The target was a putative ATP-dependent zinc protease domain-containing protein from Orrella marina.

Target sequence: MSAAPVSAAGQASSDKPGKSVRTKDLAIAGYVENVKIFPENLTFESRMDTGATTSSLNALNQKRFERAGKEWIRFDVIDPENDNKKVTLEREIVRNVRILRHDGNHQRRPVVRIGFCIGSSYREGDVSLQDRTELSYQLLVGRNHMKNLVLIDSAHKHLLGPDCPRP

Starting minibinder sequence: QKPPPQVKVVLPKDPSIDPDEVADKLADNQLADVDEIIVVPSDYDKAFEFYKELVKNFKDDPEIRPHFDEIKEFIEEIKAQ

Modelled complex:
């Protein structure tokens, strides 16, 4: 299977296991796409980050709390489509990445699950929560949200718009 | 409950590379099972003090303890420079 630029999609290669070819038609996404997250229906212009396994989201004012014996996090995101107003989200922390440093300032970076709509495809996956004041992109989409859904066209942006049914 | 965390040790063998930057990129770009990152400084005195604190605090931690030898070996390498 050549990665024909195309969209002449229907001409599958037969020289390797057909399992990957037969799982899904892959959409062509640009290196930046508008991605919607659920259930809050927030849309972000997002970098499609094939160098990252885990997606990341800028999450301000992070506050950890416990609910029913599980660790949760409350945080604010900036909604670029509503005058950069802050929206407060809550998610269960499914894991923490702990960073041990020599100066004793150990960090715990929370990972939550968030559903993304990319083009017409919906997928839930792990999202690392960042806390950065000045970012060009509030959302970076990693391979855990892209695999088997898209091929990335490094020359273009905004080839897709989010158009998923409500989950 | 959960399996023990997957641990990654950042050893600054290339002096042009900031180990804190590597750690931030690992945490941001997580390989599928990395849950803990240990960032060893490149300065010998800081690395040795950090090693002592790690041994003191994690000697009974079955996921971190196996990395003590790796860190000690790195410290001896930078001492020899």
């Amino acid at each position: 299977m050549s990665a024909a630029p195309v969209s002449a999609a229907g001409q599958a290669s037969s020289d390797k296991p057909g399992k990957s070819v037969r799982t899904k038609d892959l959409a062509i996404a640009g290196y930046v796409e508008n991605v919607k997250i659920f259930p809050e229906n927030l849309t972000f212009e997002s970098r499609m980050d094939t160098g990252a396994t885990t997606s990341s989201l800028n999450a301000l004012n992070q506050k950890r709390f416990e609910r029913a014996g599980k660790e949760w996090i409350r945080f604010d995101v900036i909604d670029p489509e509503n005058d950069n107003k802050k929206v407060t989200l809550e998610r269960e922390i499914v894991r923490n990445v702990r960073i041990l440093r020599h100066d004793g300032n150990h960090q715990r970076r929370p990972v939550v699950r968030i559903g993304f709509c990319i083009g017409s495809s919906y997928r839930e996956g792990d999202v690392s929560l960042q806390d950065r004041t000045e970012l060009s992109y509030q959302l970076l989409v990693g391979r855990n949200h892209m695999k088997n859904l898209v091929l990335i066209d490094s020359a273009h942006k905004h080839l897709l718009g989010p158009d998923c049914p409500r989950p | 409950q959960k399996p023990p965390p997957q641990v990654k040790v950042v050893l600054p063998k290339d002096p042009s590379i900031d180990p804190d930057e590597v750690a931030d990129k690992l945490a941001d770009n997580q390989l599928a099972d990395v849950d803990e990152i240990i960032v060893v400084p490149s300065d010998y005195d800081k690395a040795f003090e950090f090693y002592k604190e790690l041994v003191k605090n994690f000697k009974d931690d079955p996921e971190i303890r196996p990395h003590f030898d790796e860190i000690k070996e790195f410290i001896e390498e930078i001492k020899a420079q």

All structures and effects described here were computed by structure prediction, and none was measured.

The first candidate carried F50->K in the binder's second helix, where the phenylalanine had packed against target residues L100, R101 and H102. The substitution was predicted to be damaging, and the starting design was kept. The model could not place this binder with confidence. A positive charge may have been unwelcome so near the target's R101.

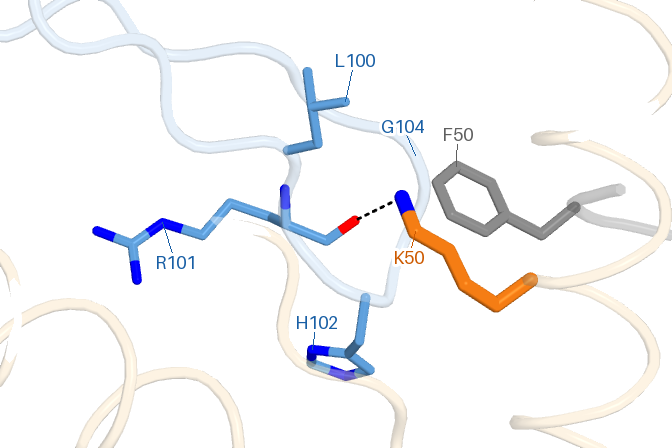
F50->K, with the old side chain in gray, the new one in orange and target residues L100, R101, H102 and G104 in blue. Here and below, any dashes link polar atoms that lie close in one sampled model; only those that persist from model to model count as bonds in the text.

The next candidate, F50->Q, replaced the same ring, which lay on the target's L100, R101 and H102, with a neutral amide. It scored above the starting design and became the best design so far. Q50 packed only against target H102, and the binder shifted its pose. Binder D28 gained backbone hydrogen bonds with target T53 and T54, and binder A23 met target I99. The binder gave up the salt bridge from D24 to target R101, the packing of A27 on target R109 and the backbone bond from N29 to target T53. Glutamine probably suited the polar histidine, though the gain may have come from the new pose as a whole.

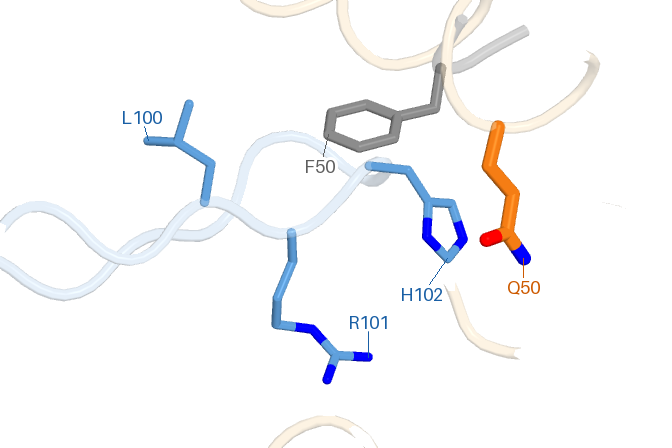
F50->Q beside target residues L100, R101 and H102.

A27->M lengthened a side chain in the binder's first helix that had only grazed target V97, I99 and R109. This was expected to hurt badly, and the alanine stayed. No reliable pose emerged. The light contacts of alanine may have reflected a tight space where the helix met the target, with too little room for methionine.

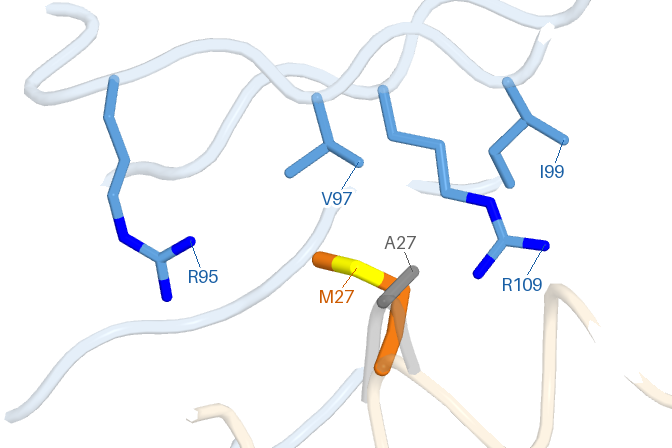
A27->M, laid onto the earlier pose, with target residues R95, V97, I99 and R109.

In the loop following that helix, binder A32 had made only faint contact with target R95. The candidate with A32->Y scored far below the best design so far and was dropped. Its placement on the target was uncertain. So slight an original contact did not explain the loss, although a bulky ring might have disturbed the loop's shape.

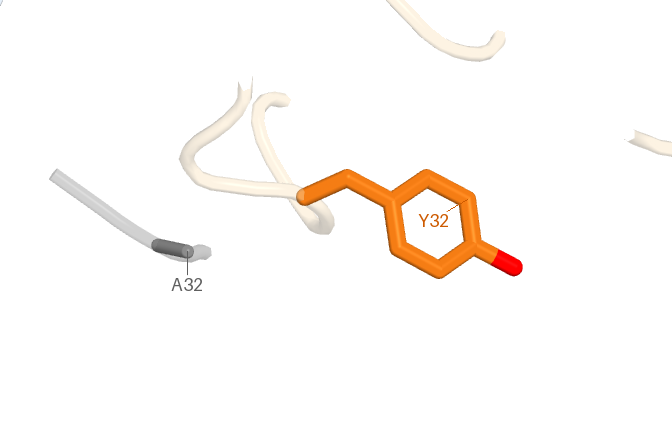
A32->Y, laid onto the earlier pose, with no target residue near enough to be drawn.

D28->N removed a negative charge from the binder's first helix. The aspartate had formed a salt bridge with target R109, while its backbone bonded to that of target T53 and T54. The candidate was expected to be a stronger binder and became the best design so far. N28 lost the salt bridge but kept the backbone pairing and added a hydrogen bond involving the backbone at target T53. Nearby, binder Q30 gained a backbone hydrogen bond to T53 and binder D33 a salt bridge with target R95, while binder L31 left T53. A neutral amide seemed to let this stretch settle against the target's threonine loop, which apparently outweighed the lost charge pair.

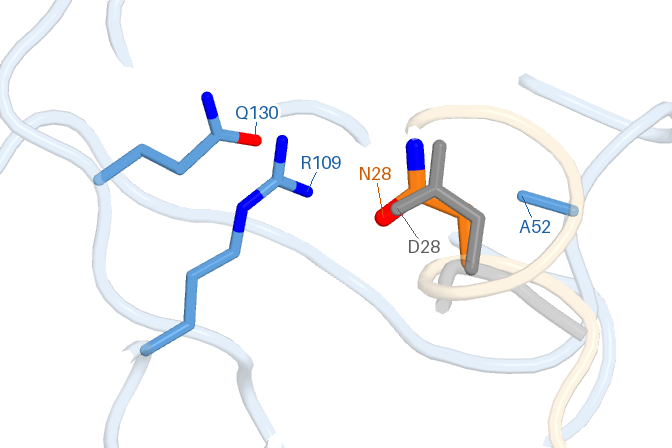
D28->N with target residues A52, R109 and Q130.

With Q50 and N28 in place, Q50->K changed the binder glutamine that had rested on target H102. It was predicted to be very damaging and was not kept. The lysine still packed on H102, and binder A27 regained contact with target R109. However, binder Q30 lost its hold on target T53 and R95, and the salt bridge from binder D33 to R95 disappeared. Lysine had now scored below both phenylalanine and glutamine here, suggesting that positive charge fitted this arginine-rich face poorly.

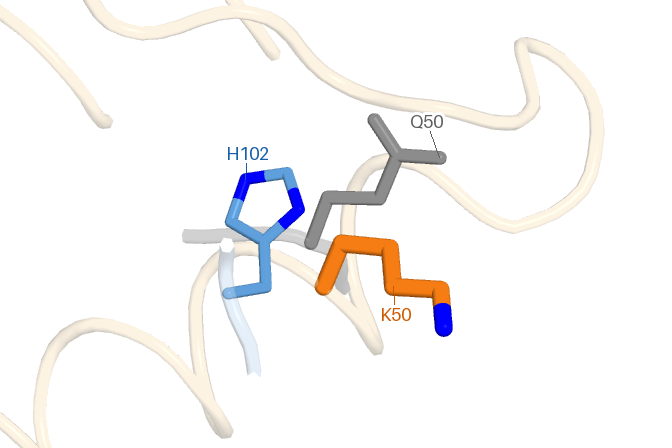
Q50->K beside target H102.

Binder S42, in the loop just past the second strand, had lain at the fringe of target H102. S42->D scored far below the best design so far, so the serine was retained. The prediction gave no dependable complex, and the contacts offered no clear cause. Adding negative charge evidently did not guarantee a gain, even against a basic surface.

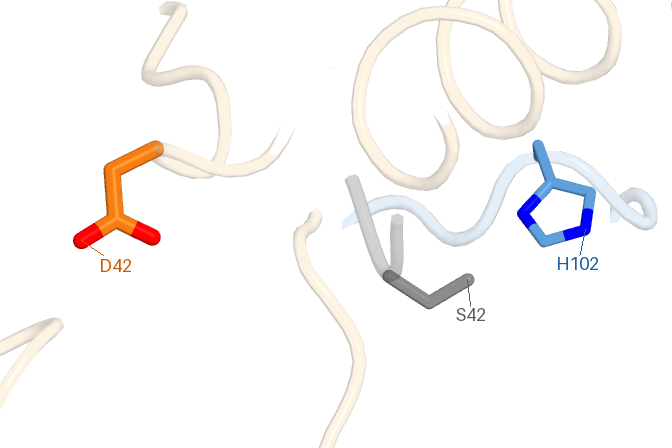
S42->D, laid onto the earlier pose, near target H102.

V34->S put a small polar residue in the loop leading into the binder's second strand, where valine had brushed target R95. The result was expected to be a much weaker binder and was set aside. S34 lightly touched target R95 and V97, but binder N29 lost its hydrogen bonds to the backbone of target G51 and T53, and binder Q30 lost its backbone bond to T53. Valine may have braced the loop so that these neighbors could reach the target.

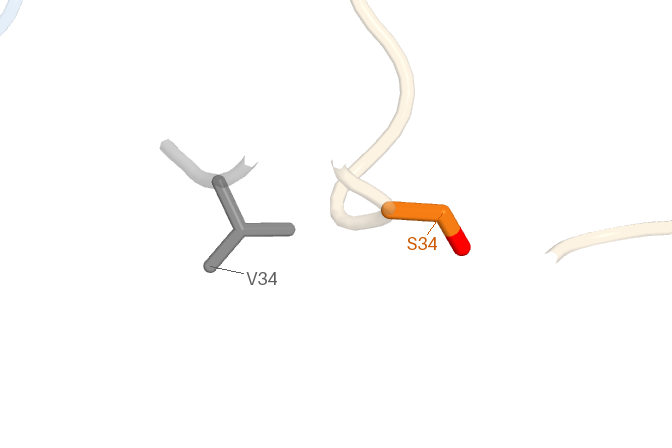
V34->S, with the old binder laid onto the new pose and no target residue close enough to be drawn.

In the same loop, binder Q30 had packed against target R95 and hydrogen-bonded to it, besides making the backbone bond to target T53. Q30->V was expected to hurt severely, and the glutamine remained. Valine made only marginal contact with target T54 and R95. Binder N29 picked up a backbone hydrogen bond to T53, but binder D33 lost its salt bridge with R95. A short nonpolar side chain could not hydrogen-bond to the arginine, and Q30 may also have helped position R95 for D33.

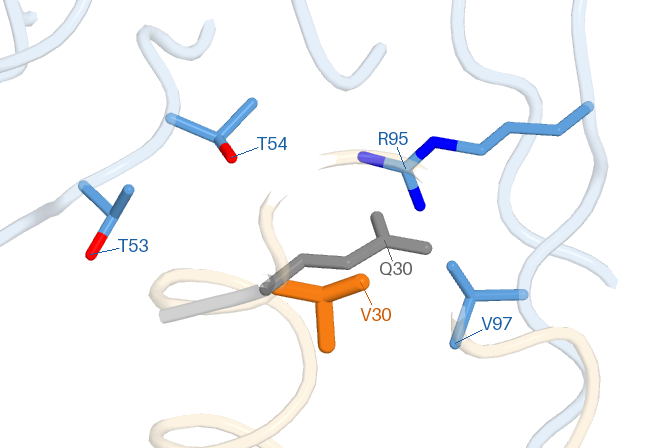
Q30->V with target residues T53, T54, R95 and V97.

E36->N altered the binder's second strand at a residue that had paired its backbone with target N96 and R98 and packed on target V97. The model rated it as strongly damaging, and it was discarded. No pose was trustworthy. Asparagine could in principle make the same backbone bonds, so its weak preference for strands, or the loss of negative charge near several target arginines, was a likelier cause.

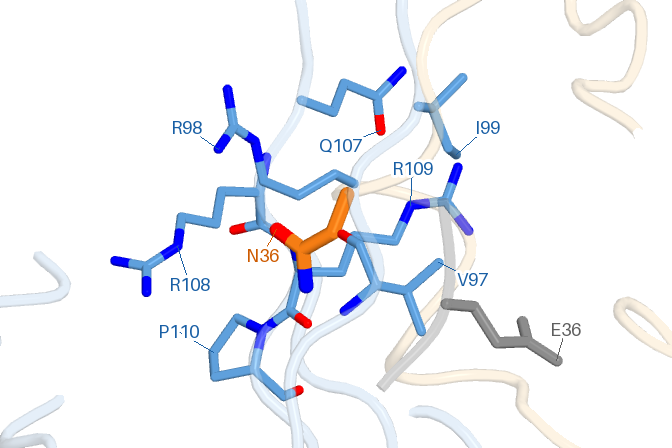
E36->N, laid onto the earlier pose, with target residues including V97, R98, I99, R108 and R109.

Binder F58, in the second helix, had covered target L100, G104 and H106. With F58->S, the candidate scored far below the best design so far and went no further. It could not be confidently positioned on the target. Serine was probably too small and polar to shield the target's leucine as the ring had.

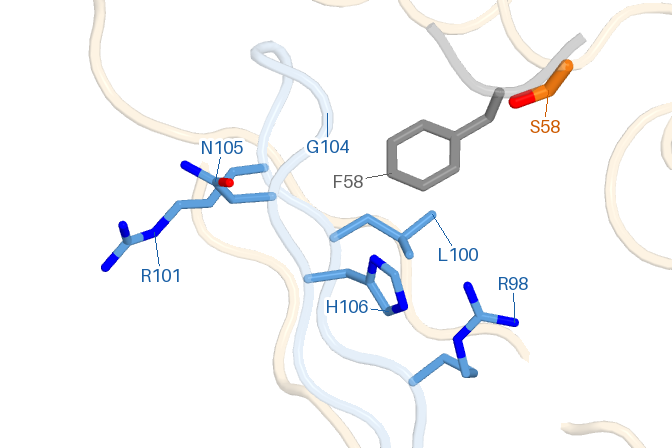
F58->S, laid onto the earlier pose, with target residues including L100, G104 and H106.

I64->D changed a loop residue after the binder's second helix that had packed against target R98 and L100. This candidate was predicted to bind far more weakly, and the isoleucine was kept. The binding mode became uncertain. Although aspartate might have paired with R98, it would have removed nonpolar packing and put a charge against L100, which probably cost more.

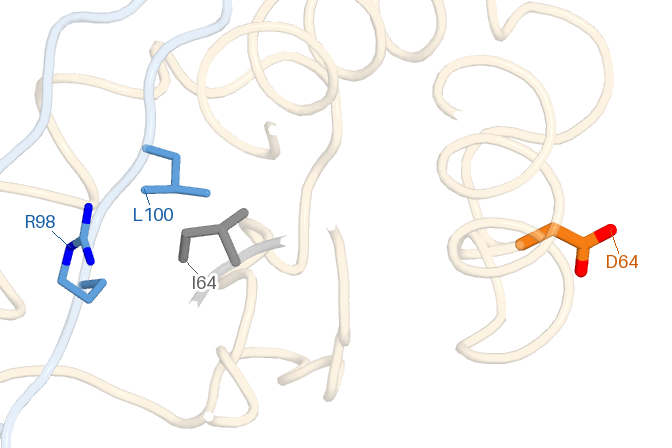
I64->D, laid onto the earlier pose, beside target R98 and L100.

N29->Q extended an amide in the binder's first helix by one methylene group. The asparagine had hydrogen-bonded to target R143 and to the backbone of target G51 and T53. Small as it was, the substitution was expected to hurt greatly and was not carried forward. Q29 kept only the bond to G51. Binder V40 gained a backbone bond with target L100, but binder N28 lost its backbone pairing with T53, and binder V39 and L54 came off L100. The site appeared to need the amide at the shorter reach of asparagine.

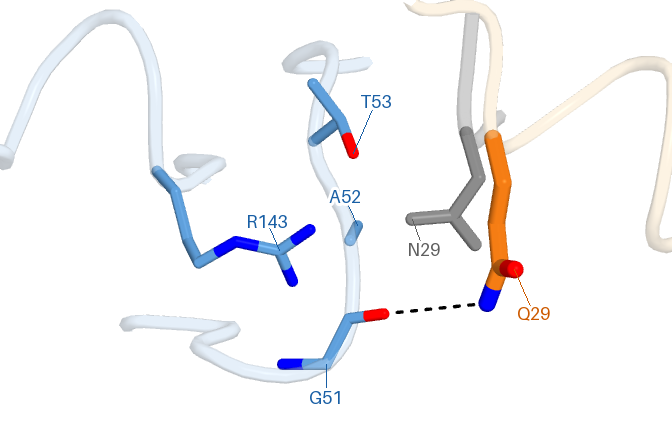
N29->Q with target residues G51, A52, T53 and R143.

Binder I38, in the second strand, had packed on target V97 and I99 and paired its backbone with target R98 and L100. The I38->G candidate scored far below the best design so far and was abandoned. The model found no convincing pose for it. Glycine removed the hydrophobic side chain and probably also made the strand too flexible to pair well.

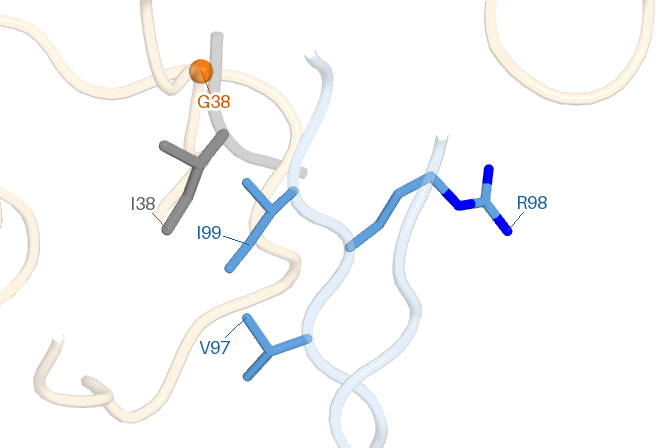
I38->G with target residues V97, R98 and I99.

Further along that strand, binder P41 had no consistent target contact in the best design so far. P41->F was predicted to be advantageous and was kept. The new ring packed on target H102, and binder Q50 gained a hydrogen bond to the same histidine. Binder V40 formed a backbone bond with target L100, and binder N29 added a hydrogen bond to target T53. The losses were the backbone bond from binder Q30 to T53 and the packing of binder I38 on target V97 and binder V39 on L100. Phenylalanine probably helped by covering the histidine, and removing proline may have eased strand pairing.

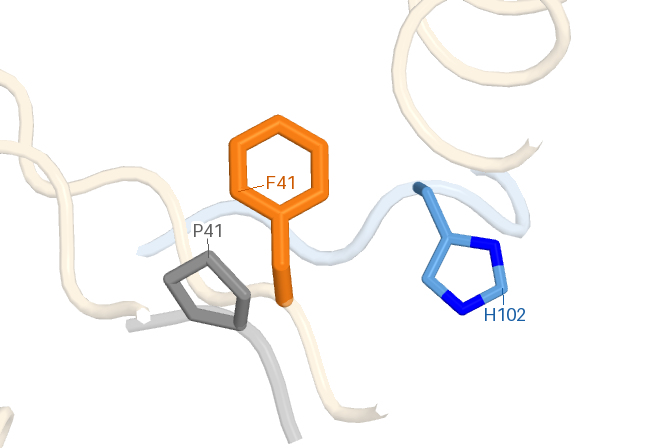
P41->F beside target H102.

The best design overall carried D28->N/P41->F/F50->Q. It scored far above the starting design, and its interface was predicted with confidence.

Final sequence: QKPPPQVKVVLPKDPSIDPDEVADKLANNQLADVDEIIVVFSDYDKAFEQYKELVKNFKDDPEIRPHFDEIKEFIEEIKAQ

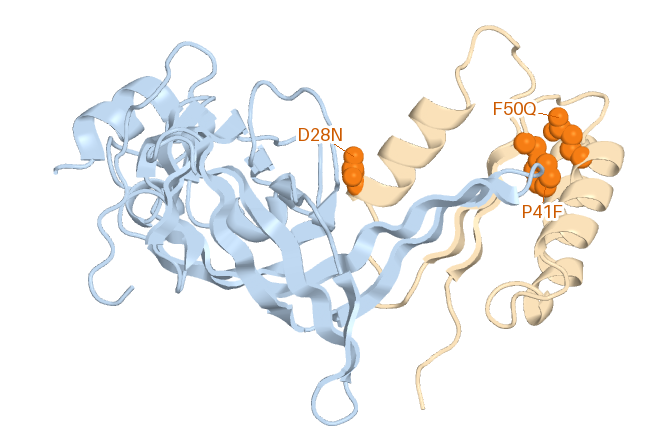
The final complex, with the target in pale blue, the binder in pale orange and the side chains that differ from the start as orange spheres.

Taken together, the predictions favored a binder strand paired with the backbone of target N96, R98 and L100, here through binder E36, I38 and V40. They preferred glutamate to asparagine at 36 and isoleucine to glycine at 38. Target L100 called for sizable hydrophobic partners, notably binder F58 and I64, while target H102 was best served by an aromatic ring at binder position 41 and a neutral amide at 50.

At the target's G51 to T54 loop, the predictions favored asparagines at binder positions 28 and 29, supported by glutamine at 30 and valine at 34, with alanines left at 27 and 32. Acidic binder residues met target arginines in the final model, D20 with R101, D24 with R109, D33 with R95, and D61 and E63 with R98, although the contribution of these acids was not tested individually. The predictions argued against lysine at binder position 50, aspartate at 42 or 64, added bulk at 27, 29 or 32, and trimming the hydrophobic side chains that held the strand and covered the target's L100.